The nanobody studied here covers a patch of acylphosphatase from a Candidatus Woesearchaeota archaeon that consists mostly of loops, with small contributions from strands. Hydrophobic side chains and glycine backbone lie there among polar and charged groups. All structures and binding changes described below are a computational model's predictions, and none has been observed experimentally.

Target sequence: MKCTHLIVSGRVQGVFFRANVRDKALQLRLKGYAKNLESGDVEVVAEGDEKKINELVDFIKKGPGIASVTGVQVKHKEPESFKNFEVRR

Starting nanobody: QVQLVESGGGLVQPGGRLRLSCAASGFTFSKYTLQWYRQSPGTERELVAAISNKGNLPDYGDSVKGRFTISRDNAKTTVYLEMNSLKPEDTATYYCSAQKGNDEYWGRGTQVTVSS

Backbone model:
Amino acid sequence: MKCTHLIVSGRVQGVFFRANVRDKALQLRLKGYAKNLESGDVEVVAEGDEKKINELVDFIKKGPGIASVTGVQVKHKEPESFKNFEVRR
Amino acid sequence: QVQLVESGGGLVQPGGRLRLSCAASGFTFSKYTLQWYRQSPGTERELVAAISNKGNLPDYGDSVKGRFTISRDNAKTTVYLEMNSLKPEDTATYYCSAQKGNDEYWGRGTQVTVSS
Repeated sequence: MKCTHLIVSGRVQGVFFRANVRDKALQLRLKGYAKNLESGDVEVVAEGDEKKINELVDFIKKGPGIASVTGVQVKHKEPESFKNFEVRR
Repeated sequence: QVQLVESGGGLVQPGGRLRLSCAASGFTFSKYTLQWYRQSPGTERELVAAISNKGNLPDYGDSVKGRFTISRDNAKTTVYLEMNSLKPEDTATYYCSAQKGNDEYWGRGTQVTVSS
């Protein structure tokens, strides 16, 4: 079990980005959250199978829907044992 | 000075329709993504529809797909929400917003009430 922290930049707020990320993460059986930051970026924490986390990262990089992703910063994070995947405030 | 002013709200019966307008001024409208949000008392604000500045591509929340249409007229600096097949659960204050990077502007909202 791996946990990955992402900071996603671009036009990623107010375009259904967090909802699309949650829906994809649930399909991949990943836990964690997606949260809007005051910087205009979105924070994503994904916990689960490393291969599935990589699939989520690839999905994010493509810019789902009308979102436009210009950058993704990725780092390792210690697992927190999340129970679901949520859109967090 | 930036302004977003919503209009067109009101009371309507289930199955009815309304058209909301949001007149904008004080910024370069064509460079912003435009959104409609809604909020009912005791609930979190919900993104209903968005329309990009690039290609004017719309997207919608699942609860309104097929019933609502967002559009924009850059010459009139106005964004619209056409609401059809209205349900009681659509009752909310509807807010217009505009966003580009960290720039985020909001209107004061217009009330939509769907009731028998």

Numbering runs sequentially along each chain and follows no antibody scheme. At the start, the binder's Thr33 (CDR1) and Asn53 (CDR2) hydrogen-bond to target Arg11, while Gln35 (CDR1) and Asn102 (CDR3) bond to the backbone of target Gly14 and Gly40, respectively. Framework Leu47 lies across the target's Gly14, Val15 and Phe16, and framework Glu44 forms a salt bridge with target Arg89. Every substitution is made in the binder and judged against the parent, the best design up to that step.

Step 1 introduces p.Ala50Leu in CDR2, and the variant is expected to be a much weaker binder. Ala50 packs against target Phe16, whereas the leucine variant cannot be placed reliably on the target. Leucine suits an aromatic neighbor chemically, so the likely problem is too little room.

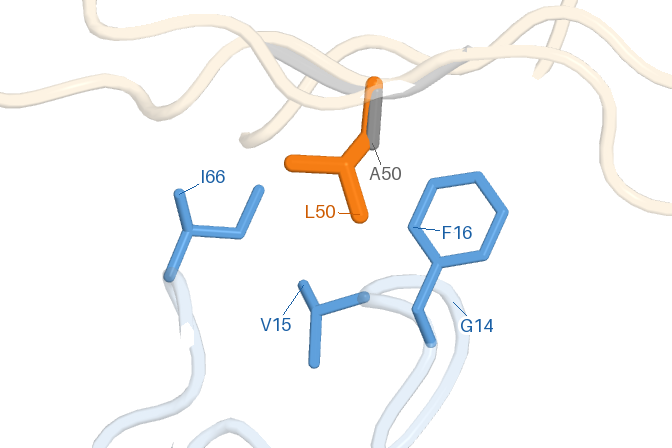
Close-up of p.Ala50Leu laid onto the parent's pose near target Gly14, Val15, Phe16 and Ile66, with the old side chain gray, the new one orange and target residues blue. Throughout, dashed lines are the polar contacts of just the one model drawn; the description keeps to bonds found in a majority of the models.

With p.Leu57Arg, also in CDR2, step 2 yields what is expected to be a far weaker binder. Leu57 only grazes target Ile66, yet with arginine the model finds no dependable binding mode. A long, charged side chain is plausibly a poor neighbor for this hydrophobic residue.

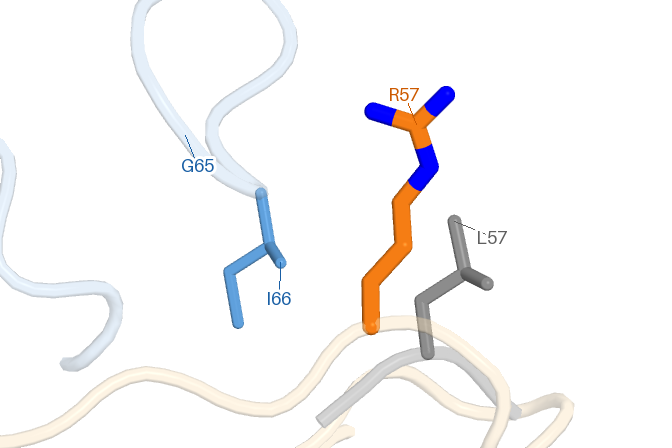
Close-up of p.Leu57Arg with target Gly65 and Ile66.

Step 3 makes p.Gln99Leu in CDR3, and a much weaker binder is expected. Gln99 rests against target Gln13, and after the substitution the placement of the nanobody becomes uncertain. Leucine is similar in size but lacks an amide, which suggests that Gln13 needs a polar partner.

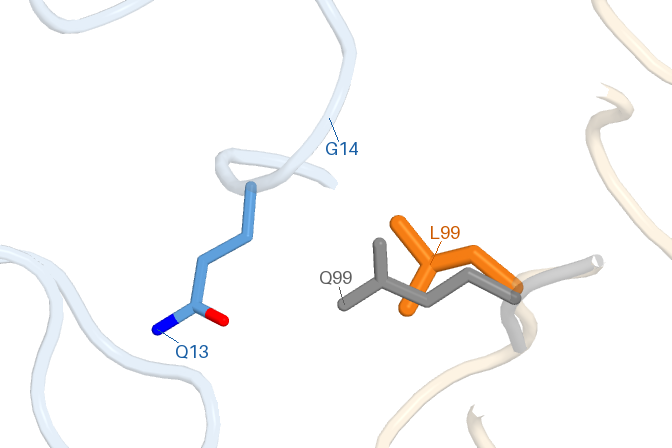
Close-up of p.Gln99Leu, overlaid on the parent's pose, with target Gln13 and Gly14.

Step 4 combines p.Asn53Asp with p.Gln99Leu and is expected to give a far weaker binder. The parent uses Asn53 to bond with target Arg11 and Gln99 to contact Gln13; the variant has no well-defined complex. Aspartate could in principle pair with arginine, but it does not rescue the leucine, and its own effect remains unknown.

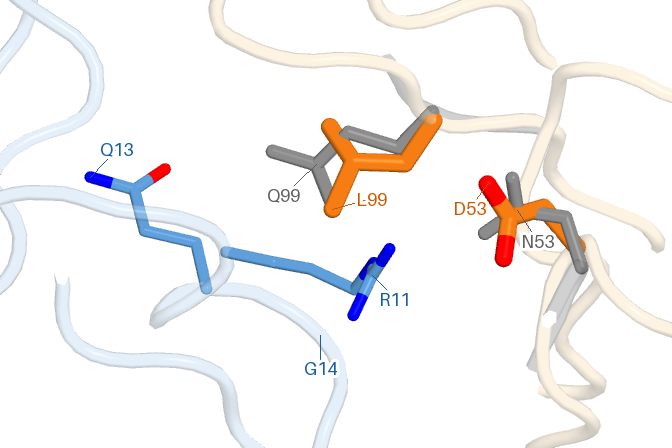
Close-up of p.Asn53Asp and p.Gln99Leu on the parent's pose, with target Arg11, Gln13 and Gly14.

The pair p.Ala50Pro and p.Leu57Phe, in step 5, is expected to make a much weaker binder. It replaces the methyl group against target Phe16 and the leucine near Ile66, leaving no trustworthy pose. Proline may distort the backbone and phenylalanine may be too bulky, but the two effects cannot be separated.

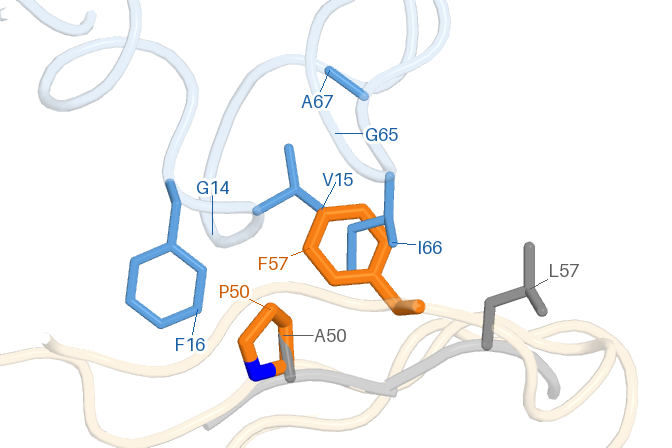
Close-up of p.Ala50Pro and p.Leu57Phe on the parent's pose, with target Gly14 to Phe16 and Gly65 to Ala67.

Step 6 pairs p.Ala50Arg with p.Gln99Lys, and the product is expected to be a far weaker binder. Long, positive side chains replace the residues that meet target Phe16 and Gln13, and the model cannot settle on an arrangement. This fits limited space at position 50, although the lysine may also contribute.

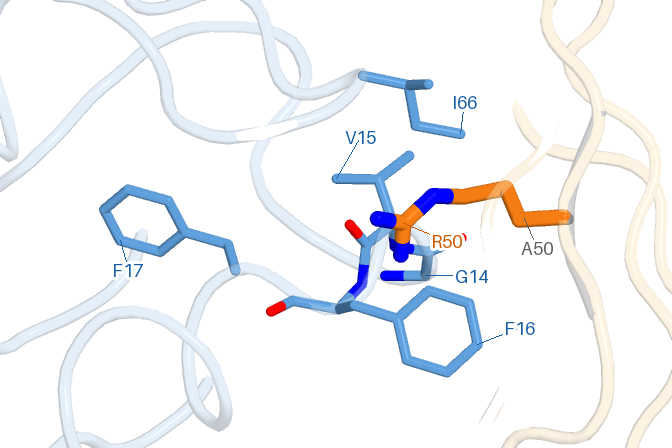
Close-up of p.Ala50Arg, overlaid on the parent's pose, with target Gly14 to Phe17 and Ile66.

In step 7, p.Asn53Ser gives a design expected to be a weaker binder. The hydrogen bond from Asn53 to target Arg11 disappears, and the shorter serine makes no lasting contact, probably for lack of reach. The binder's Leu57 now packs against target Ile66, but this evidently does not compensate.

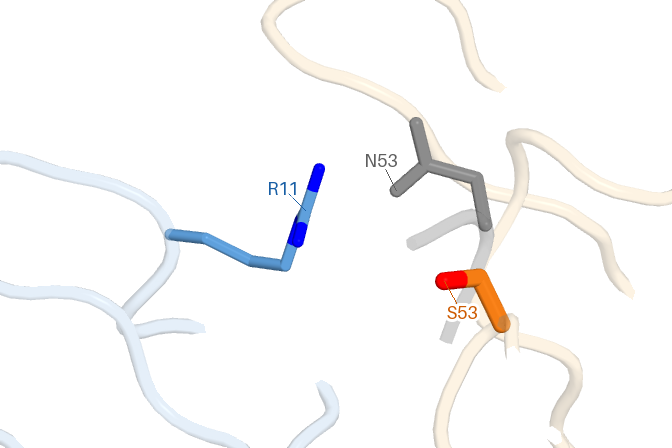
Close-up of p.Asn53Ser with target Arg11.

Step 8 introduces p.Ser52Val in CDR2, and the variant is expected to be a much stronger binder. Ser52 scarcely reaches target Ile66, whereas valine packs against both Ile66 and Arg11. The binder's Thr33 and Asn53 lose their hydrogen bonds to Arg11, so the added packing appears to be worth more than those bonds. Arginine has a hydrocarbon stem that can accept such contact, and exposed hydrogen bonds often add little because water competes for them. This design becomes the parent.

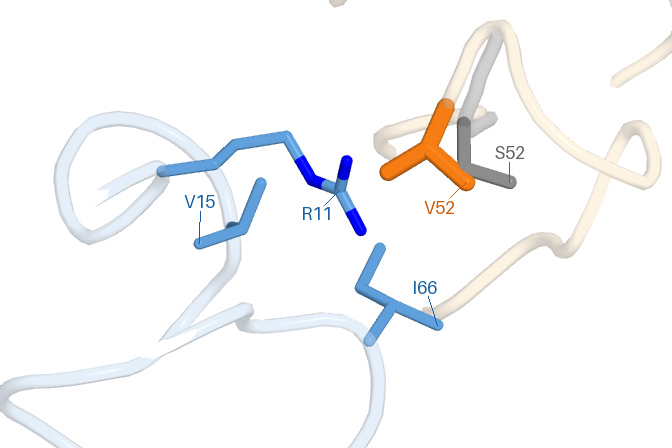
Close-up of p.Ser52Val with target Arg11, Val15 and Ile66.

Step 9 adds p.Leu57Ile and p.Asn102Lys, which together are expected to produce a stronger binder. Ile57 packs against target Ile66, which leucine only brushed. In CDR3, Asn102 has by now just a faint contact with target Glu38, Ser39 and Gly40, and lysine lies against Ser39. The binder's Leu47 also regains packing on target Val15. Isoleucine's branching may fit better, and lysine may benefit from the acidic Glu38 nearby, though no salt bridge is seen. Neither can be credited alone, and both join Val52 in the new parent.

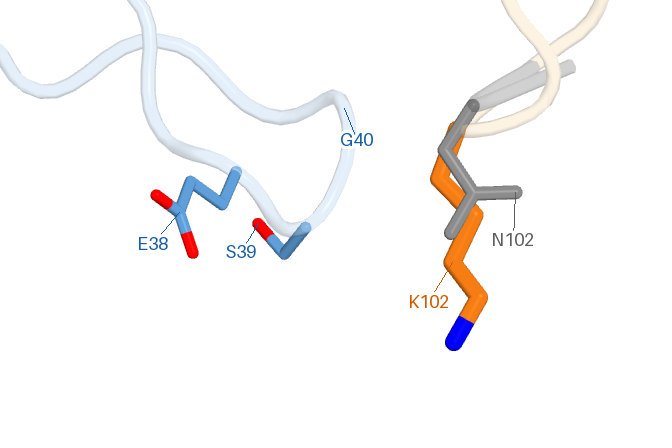
Close-up of p.Asn102Lys with target Glu38, Ser39 and Gly40.

For p.Val52Tyr with p.Pro58Val, in step 10, a far weaker binder is expected. Val52 sits against target Arg11 and Ile66, with Pro58 at the fringe of Ile66, and the variant has no credible docked position. The ring may overfill the space at position 52, or removing proline may loosen CDR2.

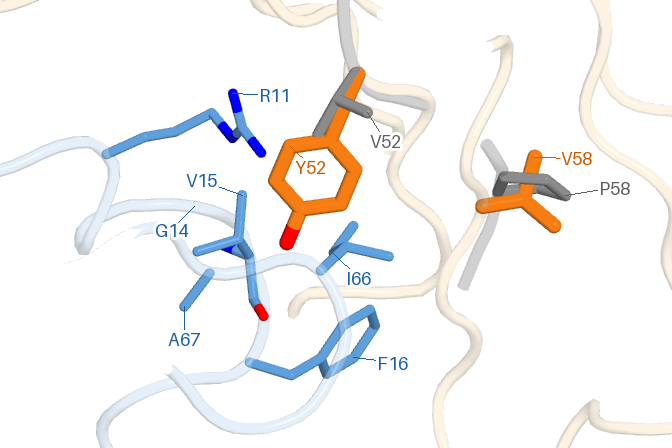
Close-up of p.Val52Tyr and p.Pro58Val on the parent's pose, with target Arg11, Gly14 to Phe16, Ile66 and Ala67.

Step 11 combines p.Thr33Glu with p.Val52Tyr and is expected to yield a much weaker binder. Thr33 lightly touches target Arg11, Gly14 and Val15, next to the packing made by Val52, and with both replaced the complex is poorly defined. Tyrosine is shared with step 10, which casts suspicion on it without isolating it. Glutamate may also be costly beside Val15.

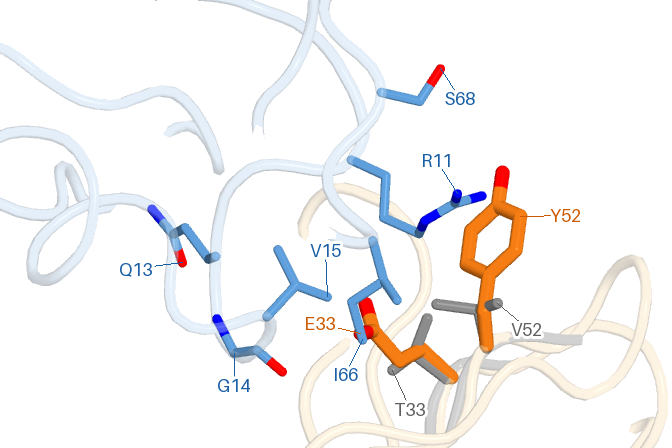
Close-up of p.Thr33Glu and p.Val52Tyr on the parent's pose, with target Arg11, Gln13 to Val15, Ile66 and Ser68.

The single substitution p.Thr33Ile, in step 12, is expected to give a far weaker binder. Isoleucine packs against target Arg11 and Val15, which threonine hardly touches, but the binder's Gln35 stops packing on target Gly14. The larger side chain may prop the surfaces apart, gaining contact locally at the expense of its neighbor's fit.

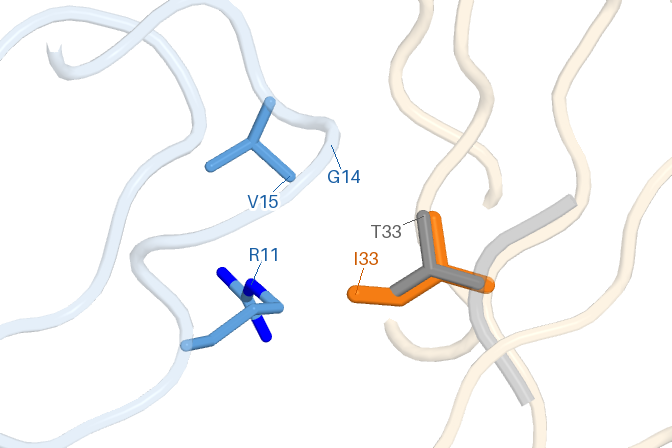
Close-up of p.Thr33Ile with target Arg11, Gly14 and Val15.

Step 13 makes p.Lys102Arg, and the variant is expected to be about as strong a binder as the parent. Arginine lies against target Ser39 just as lysine does, suggesting that either long, positive side chain serves here. The parent keeps Lys102.

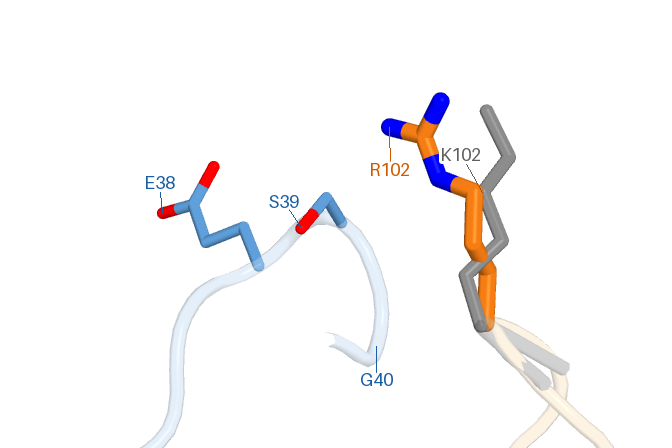
Close-up of p.Lys102Arg with target Glu38, Ser39 and Gly40.

With p.Val52Arg and p.Ile57Thr, step 14 is expected to produce a much weaker binder. Both original residues pack against target Ile66, and without them the model cannot position the nanobody with confidence. Arginine would bring bulk and like charge toward target Arg11, while threonine offers less hydrophobic surface. Either could be responsible.

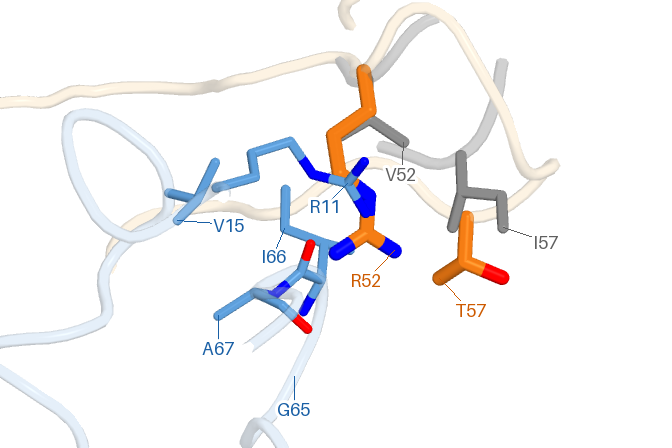
Close-up of p.Val52Arg and p.Ile57Thr on the parent's pose, with target Arg11, Val15 and Gly65 to Ala67.

Step 15 places p.Gly101Phe and p.Lys102Phe in CDR3, and a far weaker binder is expected. Gly101 skims target Gly40, but Phe101 finds no stable partner. Phe102 gives up the packing on Ser39 for a marginal contact with Glu38, and the binder's Gln35 loses its packing on target Gly14. Aromatic rings seem ill suited to this polar edge, and the loop may also need glycine's flexibility.

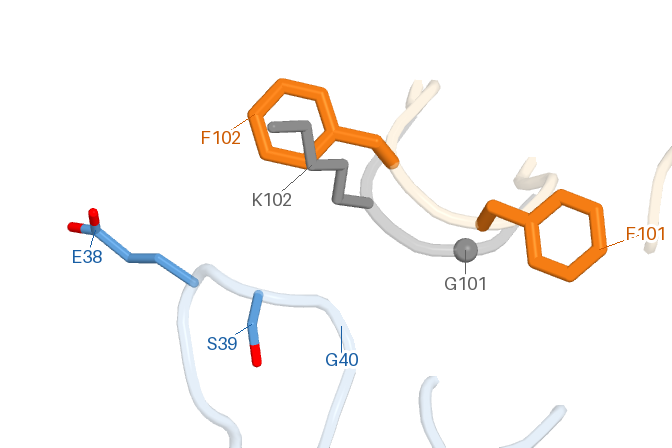
Close-up of p.Gly101Phe and p.Lys102Phe with target Glu38, Ser39 and Gly40.

The CDR2 pair p.Ile57Val and p.Asp59Ser, in step 16, is expected to make a much weaker binder. Ile57 packs against target Ile66, and Asp59 against both Phe16 and Ile66; the variant lacks a reliable binding mode. Both side chains shrink, which may leave this hydrophobic surface poorly covered, although the share of each is unknown.

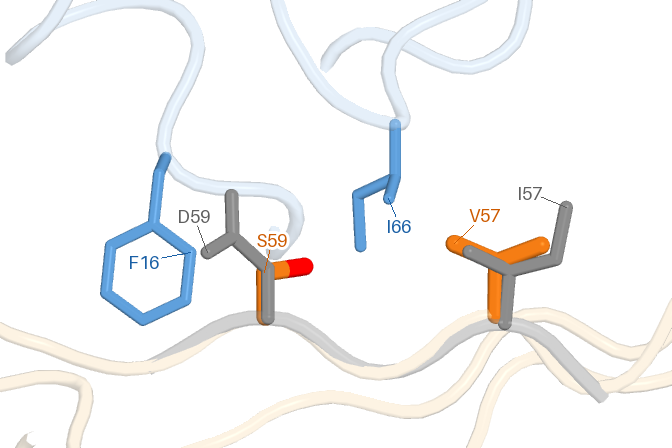
Close-up of p.Ile57Val and p.Asp59Ser on the parent's pose, with target Phe16 and Ile66.

In step 17, p.Val52Glu gives a design expected to be roughly as strong a binder as the parent. Glutamate packs against target Arg11 and Ile66, as valine does, with no salt bridge evident. Position 52 thus appears to need a moderately sized side chain that reaches both residues, and it need not be wholly hydrophobic. Val52 stays.

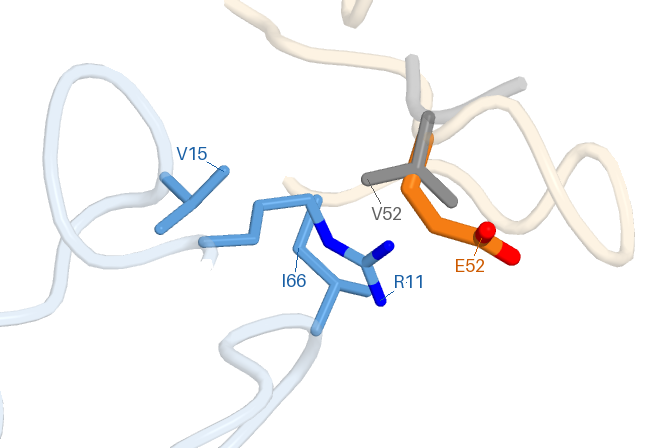
Close-up of p.Val52Glu with target Arg11, Val15 and Ile66.

The best design overall comes from step 9 and carries p.Ser52Val, p.Leu57Ile and p.Asn102Lys. It is expected to be a much stronger binder than the starting nanobody, and its interface is modelled with confidence.

Final nanobody: QVQLVESGGGLVQPGGRLRLSCAASGFTFSKYTLQWYRQSPGTERELVAAIVNKGNIPDYGDSVKGRFTISRDNAKTTVYLEMNSLKPEDTATYYCSAQKGKDEYWGRGTQVTVSS

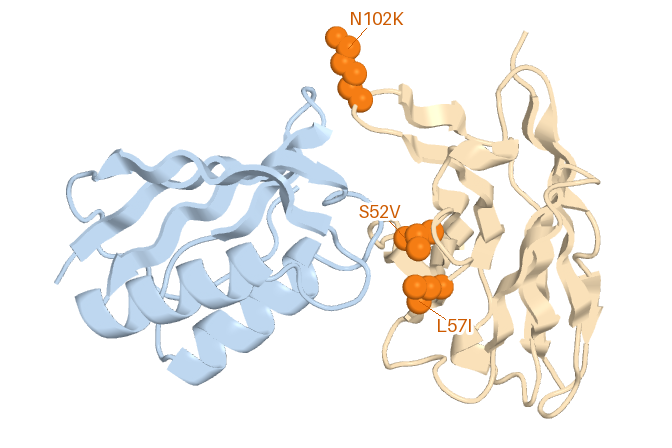
The whole final complex, with the target pale blue, the binder pale orange and the side chains that differ from the start as orange spheres.

For this target, the predictions favor close packing by side chains of moderate size around its Ile66 and Phe16. Binder position 52 bridges target Arg11 and Ile66, with valine and glutamate faring about equally. Ile57 adds hydrophobic contact with Ile66, and Asp59 covers both Ile66 and Phe16. Along the neighboring target loop, the binder's Leu47 spans Gly14 to Phe16, Gln35 packs on Gly14 and bonds to its backbone, and Gln99 packs on and hydrogen-bonds to Gln13. At the polar edge, lysine or arginine at binder position 102 suits target Ser39.

The predictions disfavor enlarging the binder's Ala50 or Thr33, putting arginine at position 57, replacing Gln99 with leucine and, at least in the starting design, shortening Asn53 to serine. On the less certain evidence of paired substitutions, they also argue against tyrosine or arginine at 52, smaller residues at 57 and 59, and aromatic rings at 101 and 102. Added contact is favored where it fills a gap and leaves the binder's fit against target Gly14 intact.